# An antibody Fv against an acyl-CoA thioesterase

The binder covers a stretch of β-sheet and its bordering loops on an acyl-CoA thioesterase from an Acidobacteriota bacterium. On this surface, acidic and basic side chains lie among leucines, valines and threonines.

Target sequence: MDIAPGFRYARQVQFAETDMAGIVHFSVFFRYMEEAEHALWRAAGLTIARPGETTGWPRVATTFDFKAPLRFQDEFVVEVRLGLATRRTLLYEFTLLRDDKVIGAGTVTTAFVSKLPGEPMKALDLPSDVVRRLRDACT

Starting Fv: VH: QVQLQQPGAELVKPGASVKLSCKASGYTFTYYYMHWVKQRPGRGLEWIGRIKPRTEIAKYNEKFKSKATLTVDKPSSTAYMQLSSLTSEDSAVYYCARGNGDIPFEFAYWGQGTTVTVSS VL: QAVVTQESALTTSPGETVTLTCRSSTGVNPLIDYFNWVQEKPDHLFTGLIGGTDIRLPGVPARFSGSLIGNKAALTITGAQTEDEAIYFCALSNVFSSVFGGGTKLTVL

Computed backbone of the complex, before any changes:
Amino acid sequence: MDIAPGFRYARQVQFAETDMAGIVHFSVFFRYMEEAEHALWRAAGLTIARPGETTGWPRVATTFDFKAPLRFQDEFVVEVRLGLATRRTLLYEFTLLRDDKVIGAGTVTTAFVSKLPGEPMKALDLPSDVVRRLRDACT
Amino acid sequence: QVQLQQPGAELVKPGASVKLSCKASGYTFTYYYMHWVKQRPGRGLEWIGRIKPRTEIAKYNEKFKSKATLTVDKPSSTAYMQLSSLTSEDSAVYYCARGNGDIPFEFAYWGQGTTVTVSS
Amino acid sequence: QAVVTQESALTTSPGETVTLTCRSSTGVNPLIDYFNWVQEKPDHLFTGLIGGTDIRLPGVPARFSGSLIGNKAALTITGAQTEDEAIYFCALSNVFSSVFGGGTKLTVL
């Protein structure tokens, strides 16, 4: 089966990520997704957060489906595909692969918000230039 | 050029199972969710579930979890839905529908539907 | 478990602007929930129109637009045409599920 083009983030399981059964603790998979997201931003020439910024990208939803375990020193890839859930939210789709096997799959939805001191966060329309650059990096 | 080809009709007996097919062409099959939707006259549309061919992970409407099983055959770019323990309530038109790639619940392209008739 | 409600029928004329509505029985979080719109023409011809609440799908004429205020989504046809006579379904969706409305039959006379 052909592997779809997308952004790929290579990773190796570290000892501290495993539990007493010798497999990656389920919560670590969320960190793998975030690492891949941030690597995508760097590949697009973007910085996801800076101190003092008045906008942000909070996470508003996440999912993960576990298919197979990972063990210490296993090498795997996180594939990232970018989508739009709405005009104000990004949907990231992640597929974790070891060799030709699907380890797991997940999603992260982020919103683009204003975050001014003393004011409630407000959802903003996604900046089209940022979205375009992220999509380009996924091709 | 996206096309989803479904057989026109299936006549089946109560208590039996049927496996409906949806052959996809004109795009990369593994990139997109495939949804299945039920239509009965006067009762609108019901979302049955979806499957992502790349991962083969399916999600179901709770109402259909014991009725439907979604699978794919990646080499033939074909999605399948098996309906089990058929009753007259399962007589309907069943559609496959593809999302617009990056959004899991867009119903961008549809098959013509398969009419399932459950009769003795 | 949301119930999605649409008008059963609407009538318009060529050139007029018509708005079809779609209401959720539950609250809608516009950051994670979104609406889809599909068109059914005779002989089971379904076409996707709007995804992500307000994103026009490929090949869909510019006269179609989507919106959401609160728990009420809308499909607006600006300058209706005779070929727009169809049944229009909305769906409330998120990463877990979709729920379709009952459909609105639009007549263009």

Numbering runs sequentially along each chain, not by an antibody scheme. All structures and binding effects here are model predictions, and experiments might show something different.

## CDR-H1 and CDR-L1

Step 1 makes heavy Y32H, and computed binding goes down. Neither ring holds a steady target contact from this CDR-H1 position. Heavy Tyr31 loses its packing against target Arg81, and light-chain contacts shift along target Leu84 to Arg87, so the effect may be indirect. The parent sequence keeps tyrosine.

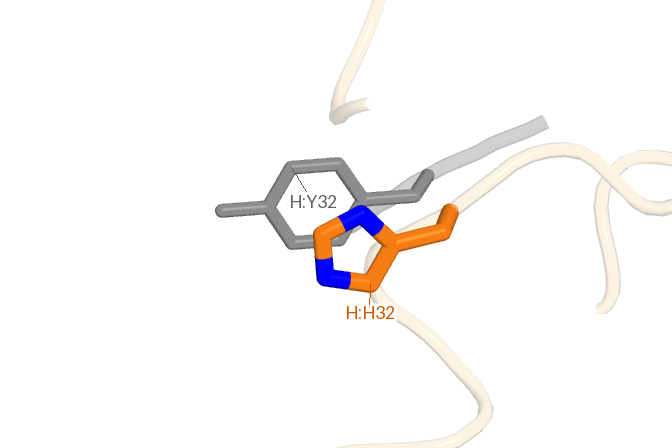
Heavy Y32H, with no target residue near enough to draw; close-ups show old side chains gray, new ones orange and target residues blue. Only one of the repeated predictions is pictured each time, with dashes for its possible hydrogen bonds; the discussion ignores those that don't recur across predictions.

In step 2, light I32S reduces predicted binding. The CDR-L1 isoleucine rests against target Val60, whereas the small, polar serine finds no lasting partner. New hydrogen bonds from CDR-H1 to target Met1 and Asp2 apparently cannot replace that hydrophobic contact, and the mutation is dropped.

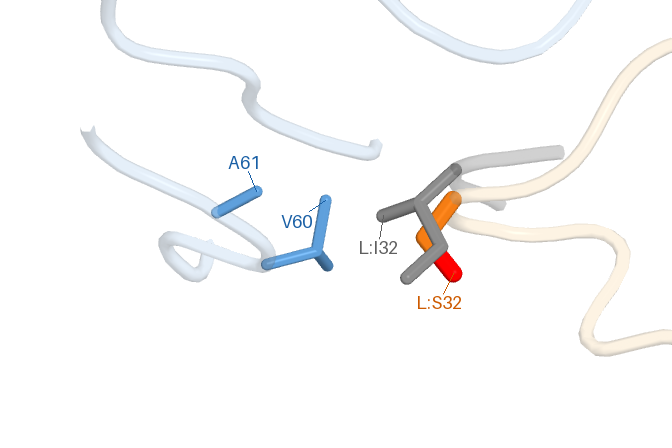
Light I32S beside target Val60 and Ala61.

## CDR-H3 and its neighboring loops

With heavy I103T in step 3, computed binding goes up. Isoleucine in CDR-H3 lies against target Leu84, while threonine settles against target Gly83 and Leu91. The smaller branched side chain may fit this spot more closely, and it enters the parent sequence.

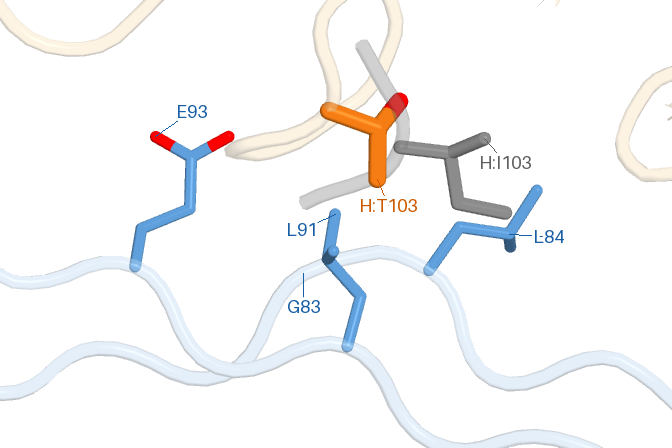
Heavy I103T with target Gly83, Leu84, Leu91 and Glu93.

Step 4 combines heavy R54Y+N100S+D102R, and predicted binding is improved. In CDR-H2, heavy Arg54 forms a salt bridge with target Glu79 but sits near the like charge of target Arg8. Tyrosine hydrogen-bonds to that glutamate and packs against it and target Thr95, plausibly keeping a polar link without the repulsion.

In CDR-H3, heavy position 100 has no steady contact before or after. Heavy Asp102 gives up a salt bridge with target Arg81, and its replacement only grazes target Leu84 and Arg135. All three mutations carry forward, with their separate contributions unknown.

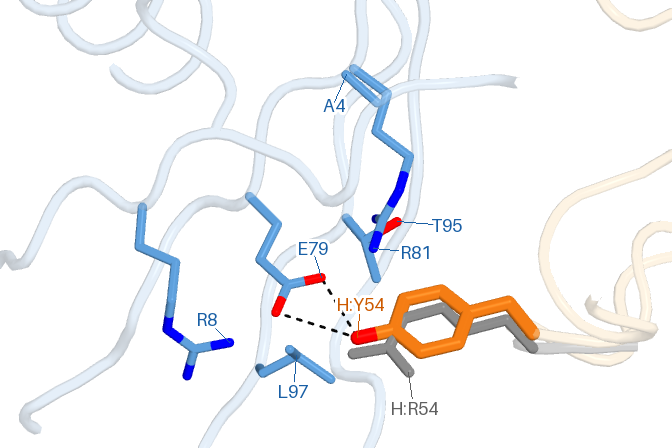
Heavy R54Y among target Arg8, Glu79, Arg81 and Thr95.

Step 5 joins heavy I57H+T103M with light G52Q, and computed binding drops sharply. In the parent sequence, heavy Ile57 of CDR-H2 lies against target Asp65 and Lys67, while heavy Thr103 and light Gly52 of CDR-L2 skim the target loop from Leu84 to Thr86. The mutant cannot be placed reliably on the target, so there are no new contacts to explain the drop. The set is discarded.

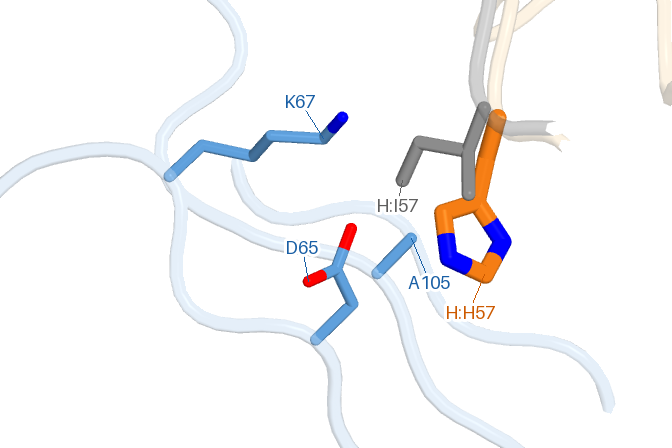
Heavy I57H near target Asp65, Lys67 and Ala105.

Heavy G101L, step 6, lowers predicted binding. The CDR-H3 glycine just brushes target Ile3, and leucine does little more at target Gly83 and Leu84. Heavy Arg102 now approaches the like-charged target Arg81, suggesting that the added bulk shifts the loop unfavorably. Glycine stays.

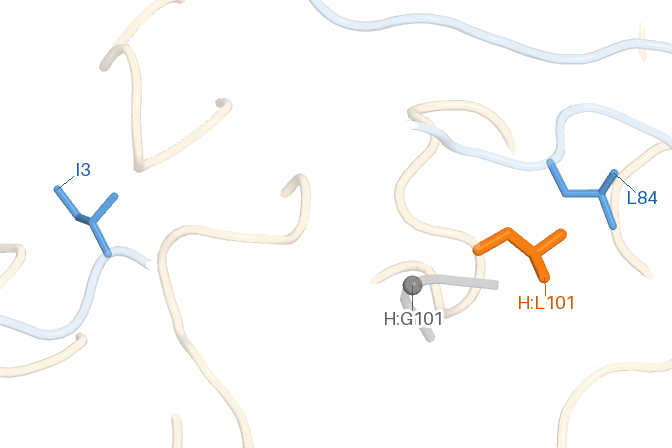
Heavy G101L with target Ile3 and Leu84.

Step 7 tries light Y34S, and predicted binding is essentially unchanged. The CDR-L1 ring leans on target Thr86, while serine hardly reaches target Ala85 and Thr86. Heavy Tyr33 also loses its hydrogen bond to target Glu93. The contacts do not explain why these losses are tolerated, and the parent sequence stands.

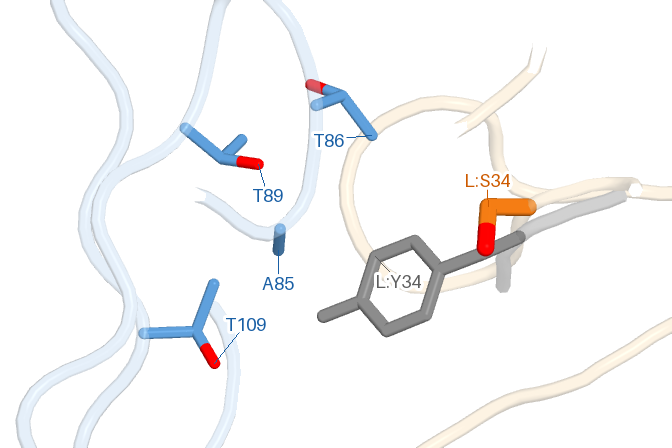
Light Y34S near target Ala85, Thr86, Thr89 and Thr109.

## CDR-H2 and CDR-H1 over the sheet

After heavy T55G in step 8, computed binding goes far down. Both residues make the same backbone hydrogen bond to target Lys67, and heavy Ile57 even gains contact with target Ala105, so the contacts leave the result unexplained. Glycine might make CDR-H2 too flexible. Threonine is retained.

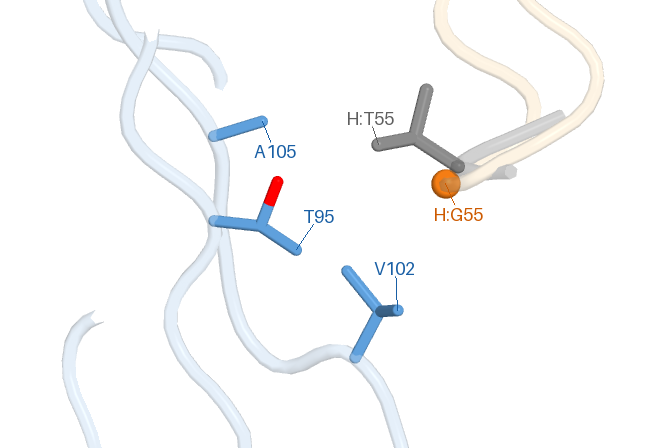
Heavy T55G with target Thr95, Val102 and Ala105.

Step 9 introduces heavy K52F, which improves predicted binding. The CDR-H2 lysine pairs with target Glu93, whereas phenylalanine lies against target Arg81, taking over packing that heavy Tyr31 loses. An aromatic face suits arginine, and removing a positive charge near it may outweigh the lost salt bridge. The mutation joins the parent sequence.

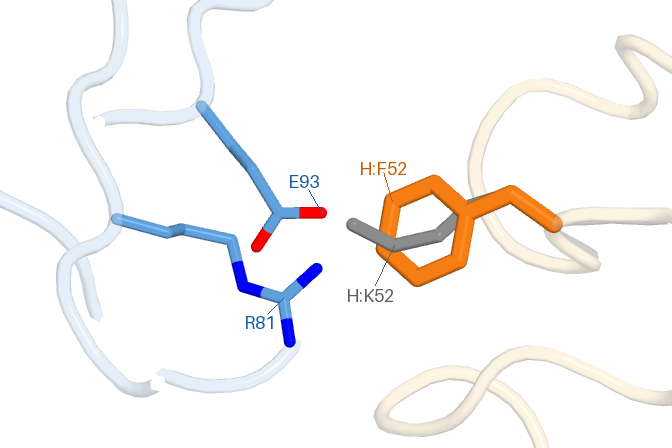
Heavy K52F beside target Arg81 and Glu93.

For heavy Y33E in step 10, predicted binding is greatly reduced. This CDR-H1 tyrosine both packs against target Glu93 and hydrogen-bonds to it, while glutamate holds no steady contact. Losing the ring and bringing one acid near another probably both hurt. Tyrosine remains.

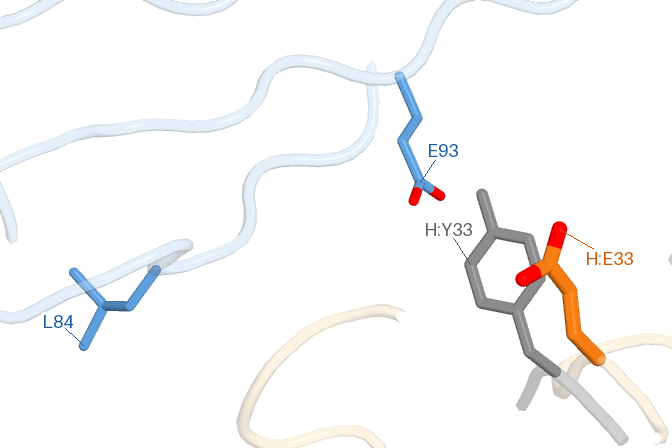
Heavy Y33E with target Leu84 and Glu93.

Step 11 makes heavy Y31W+Y54W+T55I, and computed binding falls steeply. Heavy Tyr31 covers target Ile3 and Ala4 and has a backbone hydrogen bond to target Arg81; tryptophan instead bonds to the backbone of target Ile3 and rests on target Pro5. Heavy Trp54 keeps the hydrogen bond to target Glu79 but trades target Ile3 and Thr95 for Ala4.

Heavy Ile55 meets target Thr95 and Val102 more fully than threonine does, while heavy Ile57 loses target Asp65. The combined bulk may displace the loops, but no single mutation can be blamed. None is kept.

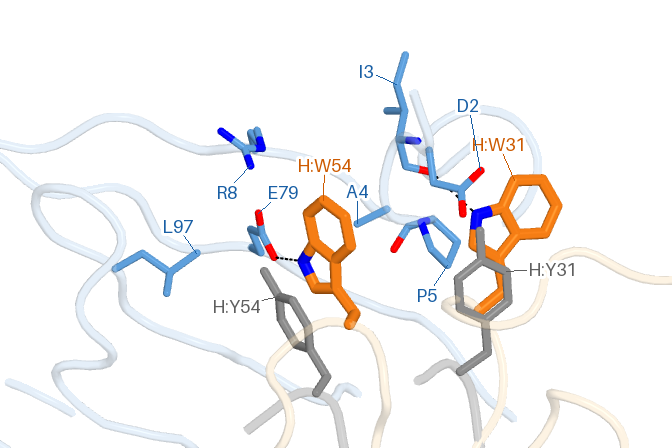
Heavy Y31W+Y54W around target Ile3, Ala4, Pro5 and Glu79.

## Around the target's Gly83–Arg88 loop

Heavy G101T in step 12 strongly reduces predicted binding. Glycine now skims target Gly83 and Leu84, whereas threonine reaches target Glu93. Along CDR-H3, heavy Arg102 loses its backbone bond to target Ala85, and heavy Pro104 and Phe105 leave target Thr86 and Leu91, respectively. Together with the leucine result, this suggests the loop needs glycine's small size or backbone freedom. The mutation is dropped.

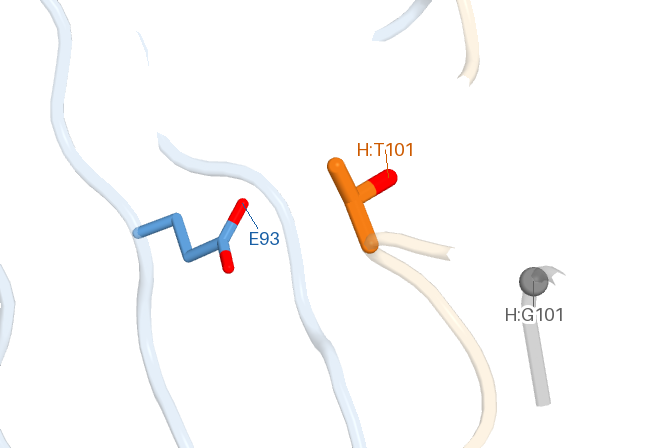
Heavy G101T near target Glu93, with the old binder laid onto the new pose.

Step 13 pairs heavy K59R+R102Y with light I55F, and computed binding goes down. Heavy Arg59 in CDR-H2 preserves lysine's salt bridge to target Asp65. The backbone bond from heavy position 102 moves from target Ala85 to Leu84. In CDR-L2, light Ile55 rests on target Thr86, but phenylalanine only grazes target Arg87; heavy Pro104 also leaves that threonine. A poorer fit to the loop is plausible, though the mutations are not separated. The parent sequence stands.

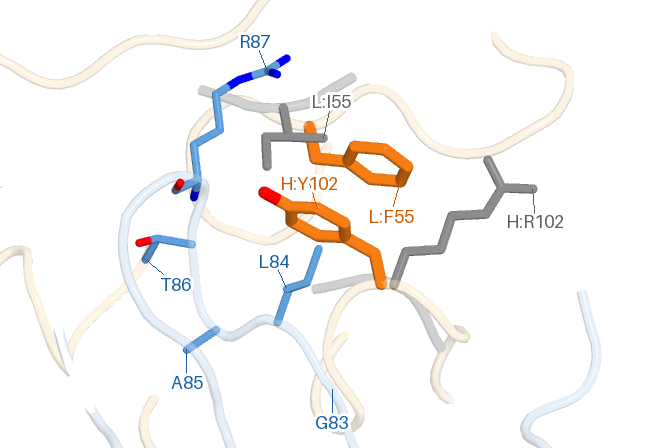
Heavy R102Y and light I55F along target Gly83 to Arg87.

With light I55Q in step 14, predicted binding is reduced. Isoleucine's packing against target Thr86 gives way to glancing contacts with target Leu84, Thr86 and Arg87, and CDR-H3 loses its hold on target Ala85 and Thr86. A compact hydrophobic side chain seems to seat this loop better than a flexible amide, and isoleucine stays.

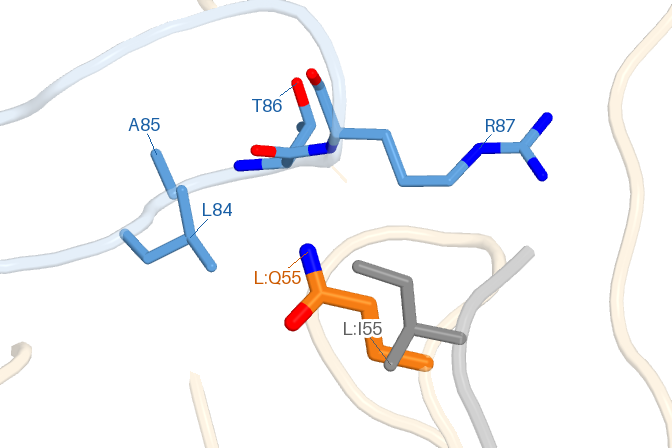
Light I55Q along target Leu84 to Arg87.

Step 15 applies light Y34S to the current parent sequence, and computed binding goes down. As in step 7, serine replaces the ring's contact on target Thr86 with a faint touch. Here, though, CDR-H3 also loses its backbone bond to target Ala85 and the packing of heavy Pro104 and Phe105, despite new contacts with target Leu84 and Leu91. The tyrosine is kept, and its value appears to depend on the surrounding interface.

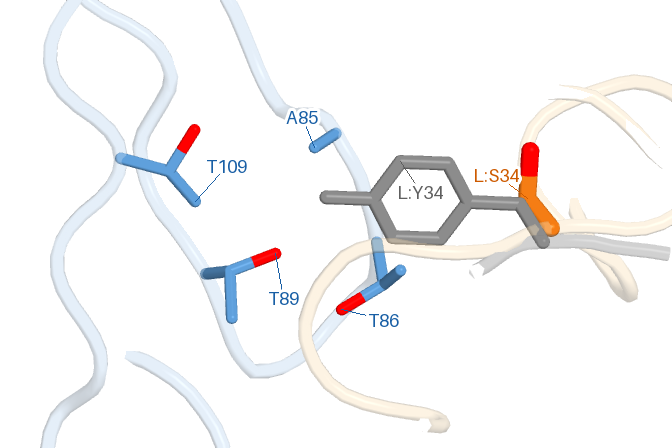
Light Y34S with target Ala85, Thr86, Thr89 and Thr109.

## CDR-H2 near target Glu79

Heavy Y54W, step 16, lowers predicted binding. Both rings contact target Thr95, but tryptophan exchanges packing on target Ile3 and the hydrogen bond to target Glu79 for contact with target Arg81. Tryptophan can make that bond, as in step 11, yet it loses target Ile3 in both settings, so ring shape may matter too. Tyrosine is retained.

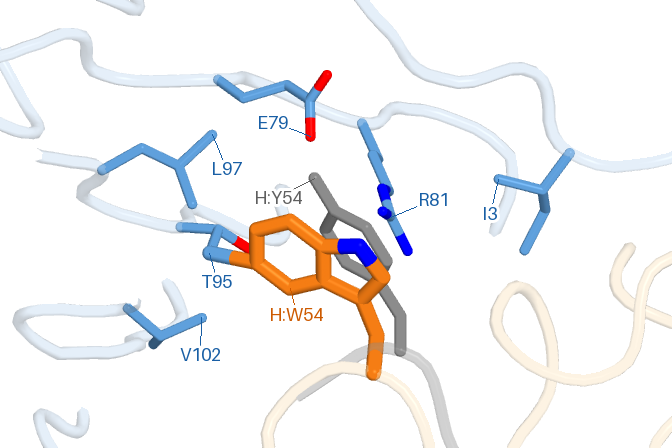
Heavy Y54W among target Ile3, Glu79, Arg81 and Thr95.

## The whole interface

The best design comes from step 9 and carries heavy K52F+R54Y+N100S+D102R+I103T, with the light chain unaltered. Its predicted binding is greatly improved over the start, and its interface is modelled with confidence.

Final Fv: VH: QVQLQQPGAELVKPGASVKLSCKASGYTFTYYYMHWVKQRPGRGLEWIGRIFPYTEIAKYNEKFKSKATLTVDKPSSTAYMQLSSLTSEDSAVYYCARGSGRTPFEFAYWGQGTTVTVSS VL: QAVVTQESALTTSPGETVTLTCRSSTGVNPLIDYFNWVQEKPDHLFTGLIGGTDIRLPGVPARFSGSLIGNKAALTITGAQTEDEAIYFCALSNVFSSVFGGGTKLTVL

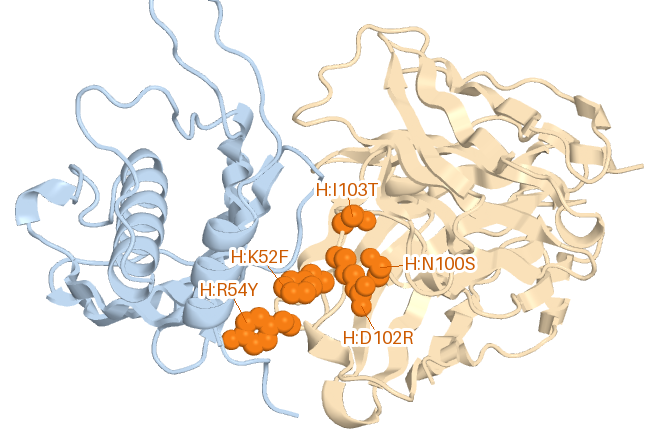
The final complex, with the target pale blue, the binder pale orange and side chains that differ from the start as orange spheres.

Over the target's charged Glu79, Arg81 and Glu93, the predictions favor neutral aromatics: phenylalanine at heavy 52 and hydrogen-bonding tyrosines at heavy 33 and 54. Beside them, the favored design sets heavy Tyr31 on target Ile3 and Ala4, and heavy Ile57 and a salt-bridging Lys59 at target Asp65, though these positions are never varied alone.

Along the target loop, they favor glycine at heavy 101 and threonine at heavy 103, in a CDR-H3 that bonds to the backbone of target Ala85 and packs against target Thr86 and Leu91. The light chain does best with hydrophobic Ile32 on target Val60, and with its Tyr34 and Ile55 on target Thr86.

The predictions argue against histidine at heavy 32, glutamate at heavy 33, tryptophan at heavy 54, glycine at heavy 55, added bulk at heavy 101, and polar replacements for light Ile32 or Ile55.